# Mutating a nanobody against S-adenosylmethionine decarboxylase

The target, S-adenosylmethionine decarboxylase: MIYHKHLLVNAKVNNPINTEESGIEFLKNLVNQINMKIIKGPFASYVDAPGNRGLTAIVMIETSHIAFHIWDELDPALIQFDLYTCGQLDLDAVLKTFGSQFDIKEIDWVLFDRESGFVVEAQSS

The starting nanobody, numbered sequentially along its chain: DVQLVESGGGLVQPGGSLRLSCAASGDIFGILWMGWYRQAPGKQRELVATIVGDDIIRYADSVKGRFTISRDNAKNTVYLQMNSLRPEDTAVYYCNAYIRPRDGLYRLYWGQGTLVTVSS

Predicted starting complex, target first:
């Protein structure tokens, strides 16, 4: 069975990731927790430009990709996270990985089925 | 409706112990994580401890070795065993949890807090 899952997460956190090494480790851990396999990366880059400081990290997995951006000039910091997969997605494992990594002040998400457009399959309240 | 209710706060002498409880009530499908925070007068709320799932535990440095978080899934309850208490542990302690109600989606819930006072 081929799936067409696209998970978007926005989170506001007090302890953002701000090093490339920690961003890479977060993605490696996440991919392991959701039982997926890395094909390329992870790759991470920290942009140190006033007004636009933050970490970008991305990984290619067997079933598509994961990426995130953290804007650490905001207080709390803003995380914008993408996961696209054609495999099964363990949403609870993704949410648990966020809960174990971050001191979360707010978290919102939406899960789309992308086969026939942008169909909301589930979302946070 | 889902609610979190803390209990177990009180007055204790330095070096003493307290056990806090936080029970989630209502029609609950599941709980992904639970945690304890504290807020002293005039200070920001800070993380004390979290438990994700059954066994991924994190402590603030200031409480490591003195506090223990644990969880009873049958009762939807998290505990904080606080040993070797110090005056600087005086605060209102809040629990939170990321809970899916049976007829809803996951949300972050907070309790109303329980006061812990550590003084001679």
């Amino acid at each position: 069975m081929i799936y067409h899952k696209h998970l978007l997460v926005n989170a506001k956190v007090n302890n953002p990731i701000n090093t490339e090494e920690s961003g890479i480790e977060f993605l490696k851990n996440l991919v392991n927790q959701i039982n997926m396999k890395i094909i390329k990366g992870p790759f991470a880059s920290y942009v140190d430009a006033p007004g636009n400081r933050g970490l970008t990290a991305i990984v290619m997995i067997e079933t598509s990709h994961i990426a995130f951006h953290i804007w650490d000039e905001l207080d709390p910091a803003l995380i914008q996270f993408d996961l696209y997969t054609c495999g099964q997605l363990d949403l609870d494992a993704v949410l648990k990985t966020f809960g174990s990594q971050f001191d979360i002040k707010e978290i919102d998400w939406v899960l789309f089925d992308r086969e026939s457009g942008f169909v909301v399959e589930a979302q946070s309240s | 409706d889902v609610q979190l209710v803390e209990s177990g706060g009180g007055l204790v002498q330095p070096g003493g112990s307290l056990r806090l409880s936080c029970a989630a009530s209502g029609d609950i499908f599941g709980i992904l994580w639970m945690g304890w925070y504290r807020q002293a007068p005039g200070k920001q709320r800070e993380l004390v401890a979290t438990i994700v799932g059954d066994d991924i535990i994190r402590y603030a440095d200031s409480v490591k070795g003195r506090f223990t978080i644990s969880r009873d899934n049958a009762k939807n309850t998290v505990y904080l065993q606080m040993n070797s208490l110090r005056p600087e542990d005086t605060a209102v302690y809040y629990c939170n949890a990321y809970i899916r109600p049976r007829d809803g989606l996951y949300r972050l819930y907070w309790g109303q807090g329980t006061l812990v006072t550590v003084s001679s």

Every structure and binding outcome here is a computational prediction, not a measurement.

## Trial 1: W33H

With W33H applied, predicted binding was sharply reduced. In the binder's CDR1, W33 had rested against target G99 and I104, but the variant could not be placed reliably. Glycine leaves room on a helix surface, which tryptophan's broad ring probably covered better than the smaller, more polar histidine.

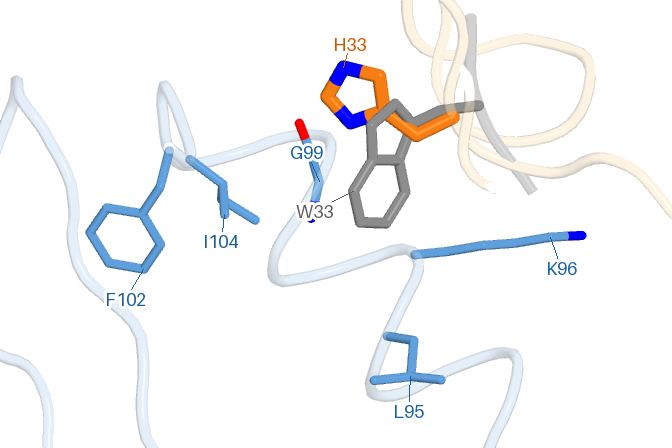
W33H overlaid on the earlier pose, with the old side chain gray, the new one orange, and target residues including G99 and I104 blue. Throughout, dashed lines are the polar contacts of just the one model drawn; the description keeps to bonds found in a majority of the models.

## Trial 2: G53F

If the binder carried G53F, binding was expected to drop steeply. G53 in CDR2 had made no steady target contact, yet the variant had no convincing pose. The added ring may have crowded the interface, or the loop may have needed glycine's flexibility.

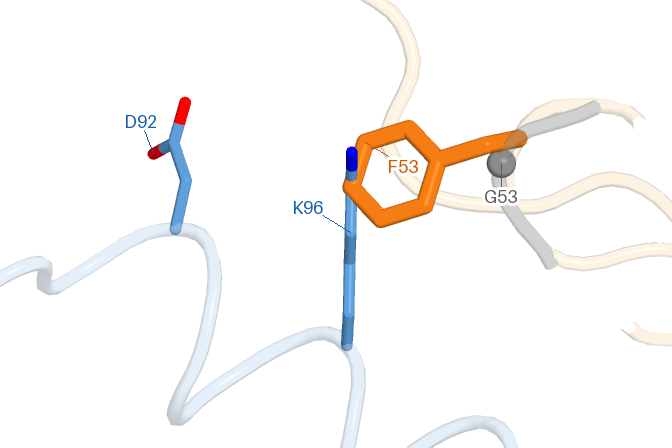
G53F overlaid on the earlier pose, near target D92 and K96.

## Trial 3: L32I and V52I

Against the current lead, still the starting design, the L32I/V52I variant ranked far lower for predicted binding. Both original residues had gripped a target helix: CDR1's L32 at D92, L95 and K96, and CDR2's V52 at K96, G99 and S100. No dependable pose remained, suggesting that shape mattered as well as hydrophobicity, though neither mutation could be blamed alone.

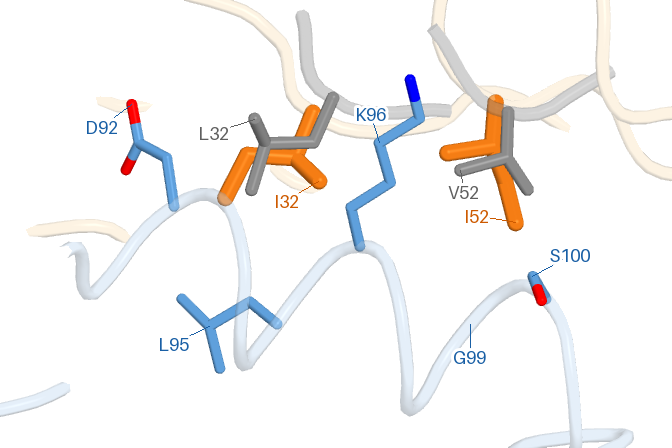
L32I and V52I beside target D92, L95, K96, G99 and S100.

## Trial 4: Y98E and Y106T

With Y98E and Y106T in CDR3, modelled binding was much weaker. Binder Y98 had lain against target L95 and I107 and hydrogen-bonded to W109, while binder Y106 had only grazed the target. The variant's placement was uncertain. A charge on that hydrophobic patch was plausibly costly, but Y106T may have contributed too.

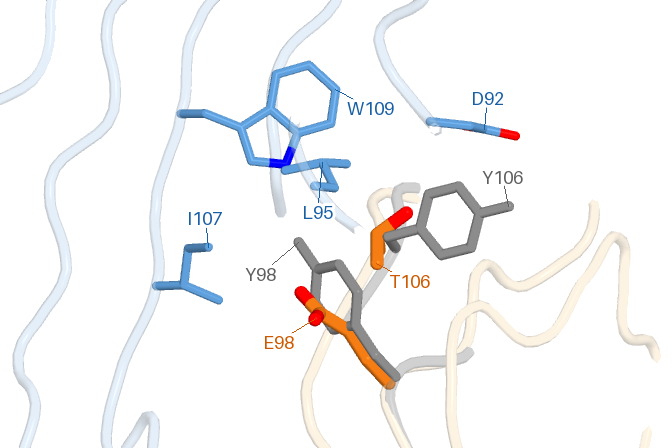
Y98E and Y106T overlaid on the earlier pose, with target D92, L95, I107 and W109.

## Trial 5: L32Y

When L32Y was introduced, computed binding fell a long way. The leucine's fit against target D92, L95 and K96 gave way to an unresolved interface. Tyrosine's rigid ring was perhaps too bulky for this stretch of helix.

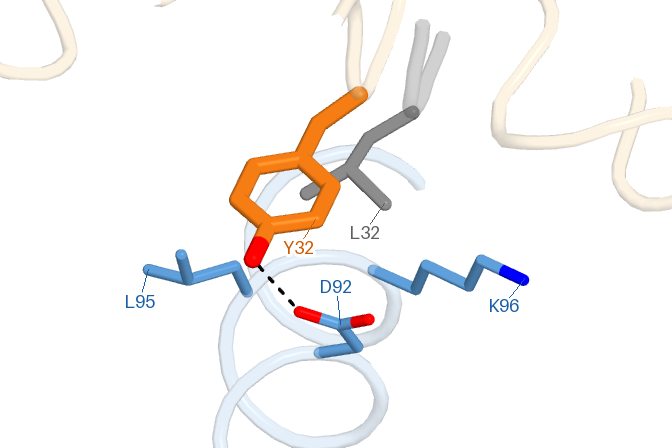
L32Y beside target D92, L95 and K96.

## Trial 6: G30S

Compared with the current lead, G30S ranked far higher for predicted binding. Neither glycine nor serine at this CDR1 position touched the target steadily, but binder Y106 gained a hydrogen bond to target D92 and packing against L95. Serine restricts the backbone more than glycine does and may have helped organize the neighboring loops. G30S was carried forward.

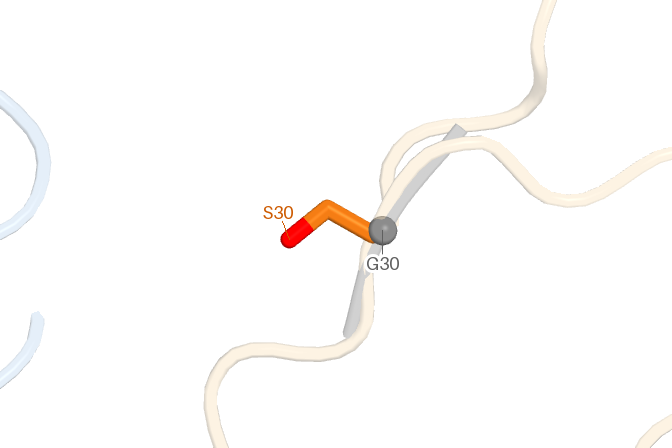
G30S, with no target residue close enough to draw.

## Trial 7: L32F and R58Q

With L32F and R58Q applied, expected binding was greatly reduced. Binder L32 had sat on the target helix, while R58 in CDR2 had hydrogen-bonded to the backbone of target S100 and Q101. No trustworthy pose emerged. Phenylalanine's bulk, glutamine's shorter reach or both could have been responsible.

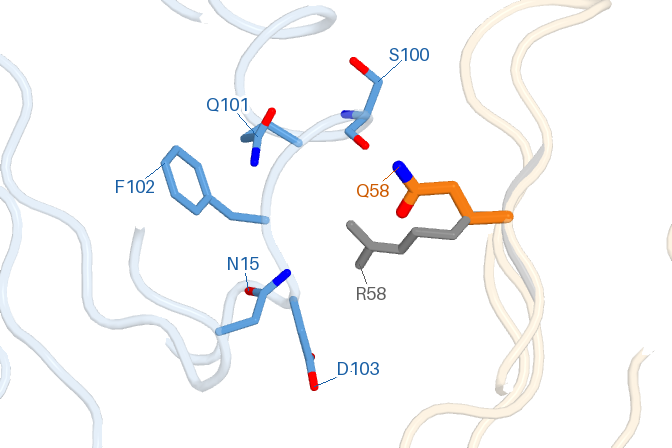
R58Q overlaid on the earlier pose, near target S100, Q101 and D103.

## Trial 8: L32M

If L32M was added, binding was predicted to go down heavily. Methionine kept leucine's contacts with target D92, L95 and K96, so these did not explain the drop. Elsewhere, binder L108 met target K105, but binder Y106 lost its hold on target D92 and L95. The longer side chain may have disturbed Y106 on the surface they shared.

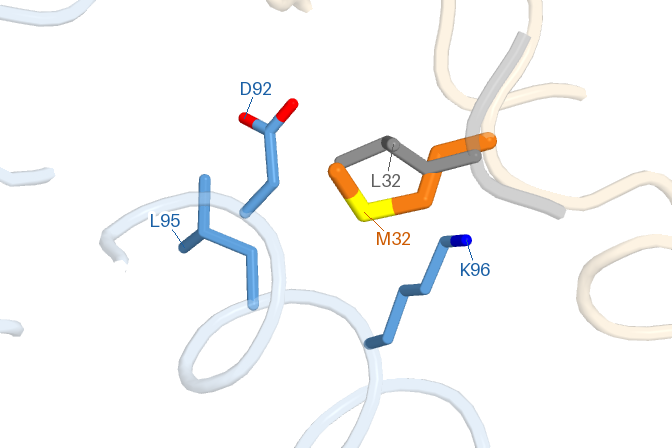
L32M beside target D92, L95 and K96.

## Trial 9: V52P and Y98F

Benchmarked against the current lead, V52P with Y98F ranked about equally for predicted binding. Proline gave up valine's helix contacts. Binder F98, lacking tyrosine's hydroxyl, lost the hydrogen bond to target W109 and moved from I107 to L95, G99 and I104.

The pose shifted: binder L32 left target D92 and L95 for G99, while binder W33 and framework Y37 gained hydrogen bonds to the target's G99 backbone and N14, respectively. These gains may have offset the losses. Neither mutation was kept.

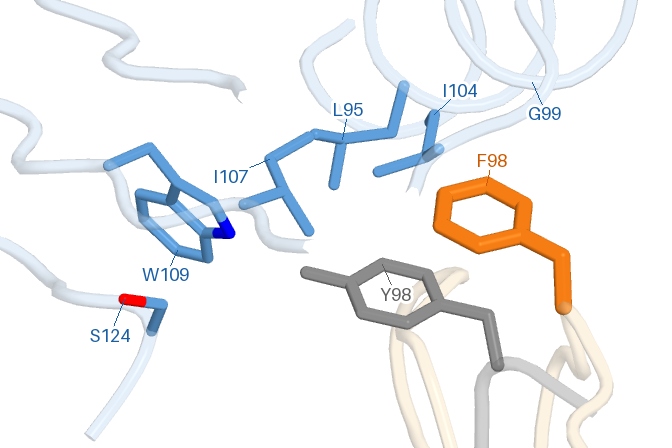
Y98F among target L95, G99, I104, I107 and W109.

## Trial 10: V52Q and R58K

With V52Q and R58K in place, modelled binding was reduced. Glutamine only brushed target S100, and lysine traded arginine's backbone hydrogen bonds for a salt bridge to target D103. The pose shifted, rearranging binder L32, W33 and Y37 contacts as in trial 9. The new interactions apparently did not repay the lost ones.

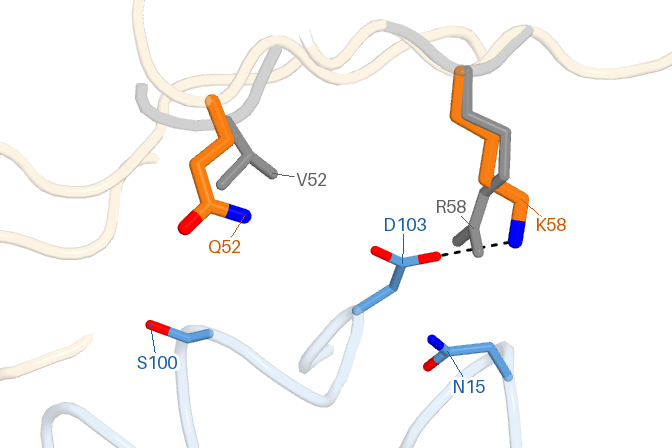
V52Q and R58K near target N15, S100 and D103, with the old binder overlaid on the new pose.

## Trial 11: R58K and Y98L

When R58K was paired with Y98L, computed binding went down. Lysine still reached the backbone of target S100 but not Q101, and leucine touched target L95 instead of I107 and W109. Binder framework residues Q44 and R45 gained hydrogen bonds, while V52 lost target S100. Either mutation could have mattered, since each gave up hydrogen bonding.

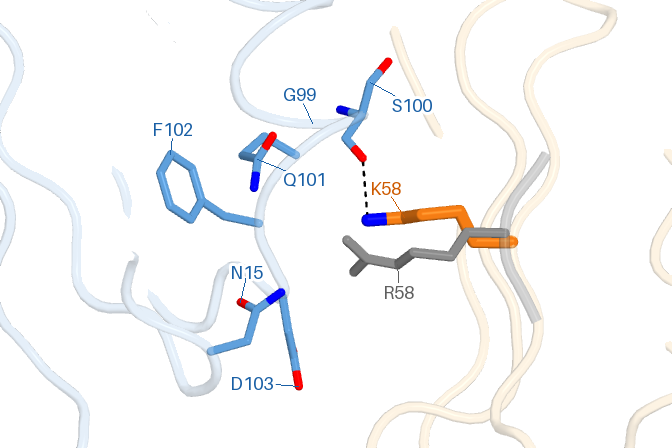
R58K near target S100, Q101 and D103.

## Trial 12: L32I and W33Y

Set against the current lead, L32I with W33Y ranked much lower for predicted binding. The original pair had covered the target helix and nearby I104, whereas the variant had no reliable placement. Altered branching at binder position 32 or a smaller ring at 33 may have spoiled the fit.

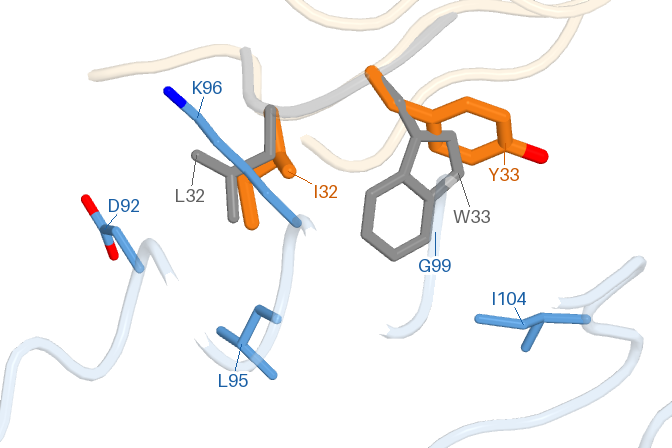
L32I and W33Y overlaid on the earlier pose, with target D92, L95, K96, G99 and I104.

## Trial 13: Y98I

With Y98I applied, expected binding was severely weakened. Tyrosine had reached target strand residues I107 and W109, but with isoleucine the complex was poorly defined. A short, branched side chain probably could not replace both ring and hydroxyl.

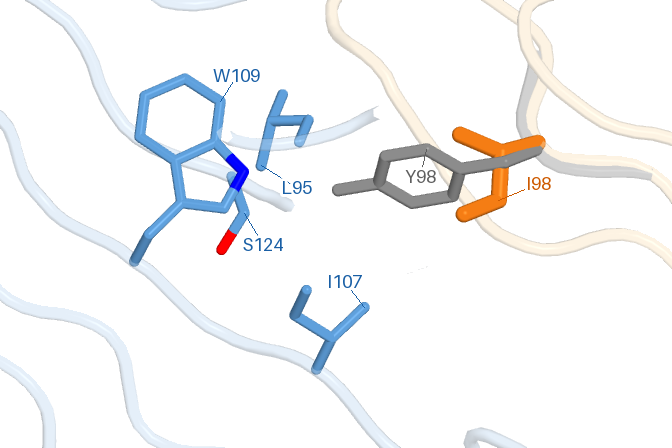
Y98I overlaid on the earlier pose, near target L95, I107 and W109.

## Trial 14: Y98F

If Y98F was made alone, binding was predicted to decline. The ring lay against target L95 and I107, but its hydrogen bond to W109 was gone. Binder L105 and Y106 gained contacts with target W109, while CDR3 lost packing on target S124 and S125. This suggested that the hydroxyl was useful, and that V52P had compensated for its absence in trial 9.

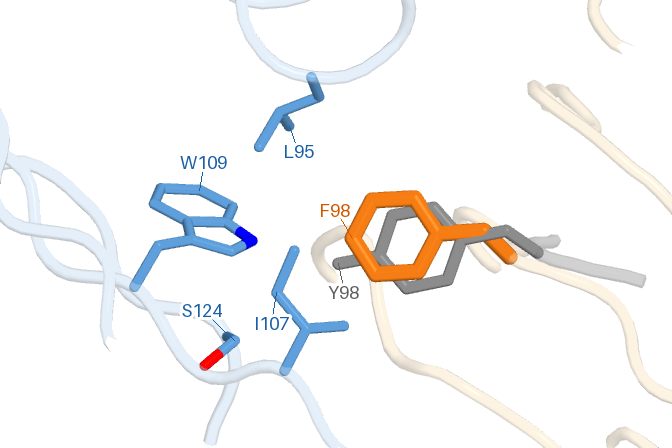
Y98F beside target L95, I107, W109 and S124.

## Trial 15: W33M

Relative to the current lead, W33M ranked far lower for computed binding. Tryptophan had covered target G99 and I104, and methionine yielded no credible pose. As with histidine, the likely problem was the loss of a large, flat surface, which hydrophobicity alone did not replace.

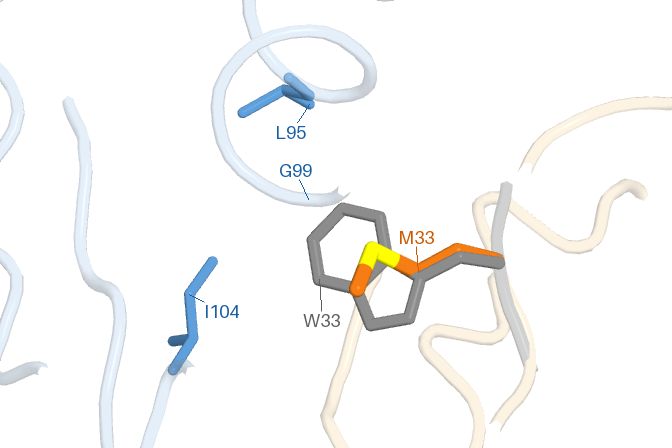
W33M overlaid on the earlier pose, near target L95, G99 and I104.

## Trial 16: D103S

With D103S in the binder's CDR3, predicted binding was enhanced. Neither side chain held a steady target contact, but binder R100 gained a salt bridge to target D92. Removing a nearby negative charge may have freed the arginine to reach across. D103S joined G30S in the current lead.

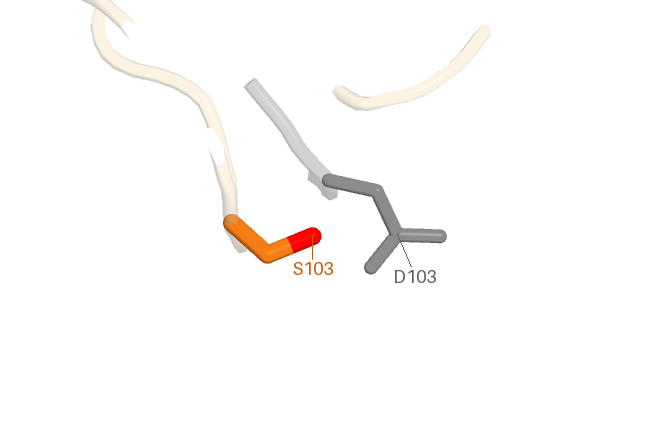
Binder D103S, with no target residue near enough to show.

## Trial 17: P101L and R102L

When P101L and R102L were added, modelled binding went up. Neither CDR3 position engaged the target steadily before or after. However, binder Y98 regained target L95, and binder Y106 formed a backbone-to-backbone hydrogen bond with target S124, while binder L105 released target Q123 and S124. The loop probably settled differently, though the mutations' roles could not be separated. Both were kept.

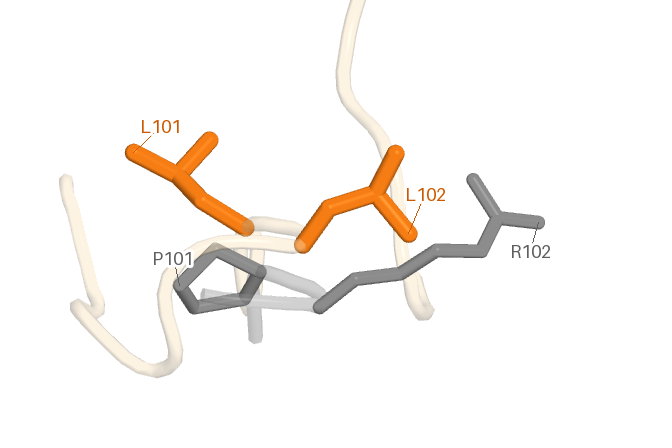
P101L and R102L, with no target residue within drawing range.

## What this target wants from a binder

The best design carried G30S, P101L, R102L and D103S, and ranked far above the start for predicted binding, with a confidently modelled interface.

Its sequence: DVQLVESGGGLVQPGGSLRLSCAASGDIFSILWMGWYRQAPGKQRELVATIVGDDIIRYADSVKGRFTISRDNAKNTVYLQMNSLRPEDTAVYYCNAYIRLLSGLYRLYWGQGTLVTVSS

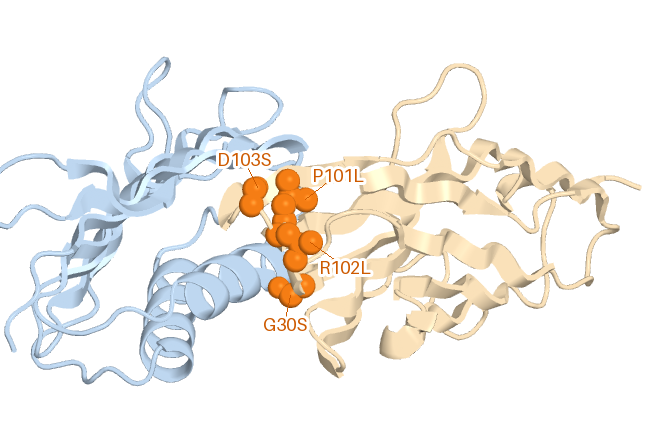
The final complex, with the target pale blue, the binder pale orange and the mutated side chains as orange spheres.

The predictions favored closely fitted hydrophobic residues along the target helix: leucine at binder position 32, tryptophan at 33 and valine at 52. At 98 they favored tyrosine, whose ring covered target L95 and I107 while it hydrogen-bonded to W109.

Polar contacts surrounded that core. Binder R58 reached the backbone of target S100 and Q101, and binder Y37 hydrogen-bonded to target D103. Binder R100 and Y106 both engaged target D92, with Y106 also resting on target L95 and W109.

The predictions argued against reshaping binder L32, shrinking W33, adding bulk at G53 or removing the ring at 98. Replacing R58 also fared poorly, though it was only tried alongside other mutations. Every computed gain came from loop positions with no steady target contact, so the favored approach was to keep the contacting side chains and adjust the loops that present them.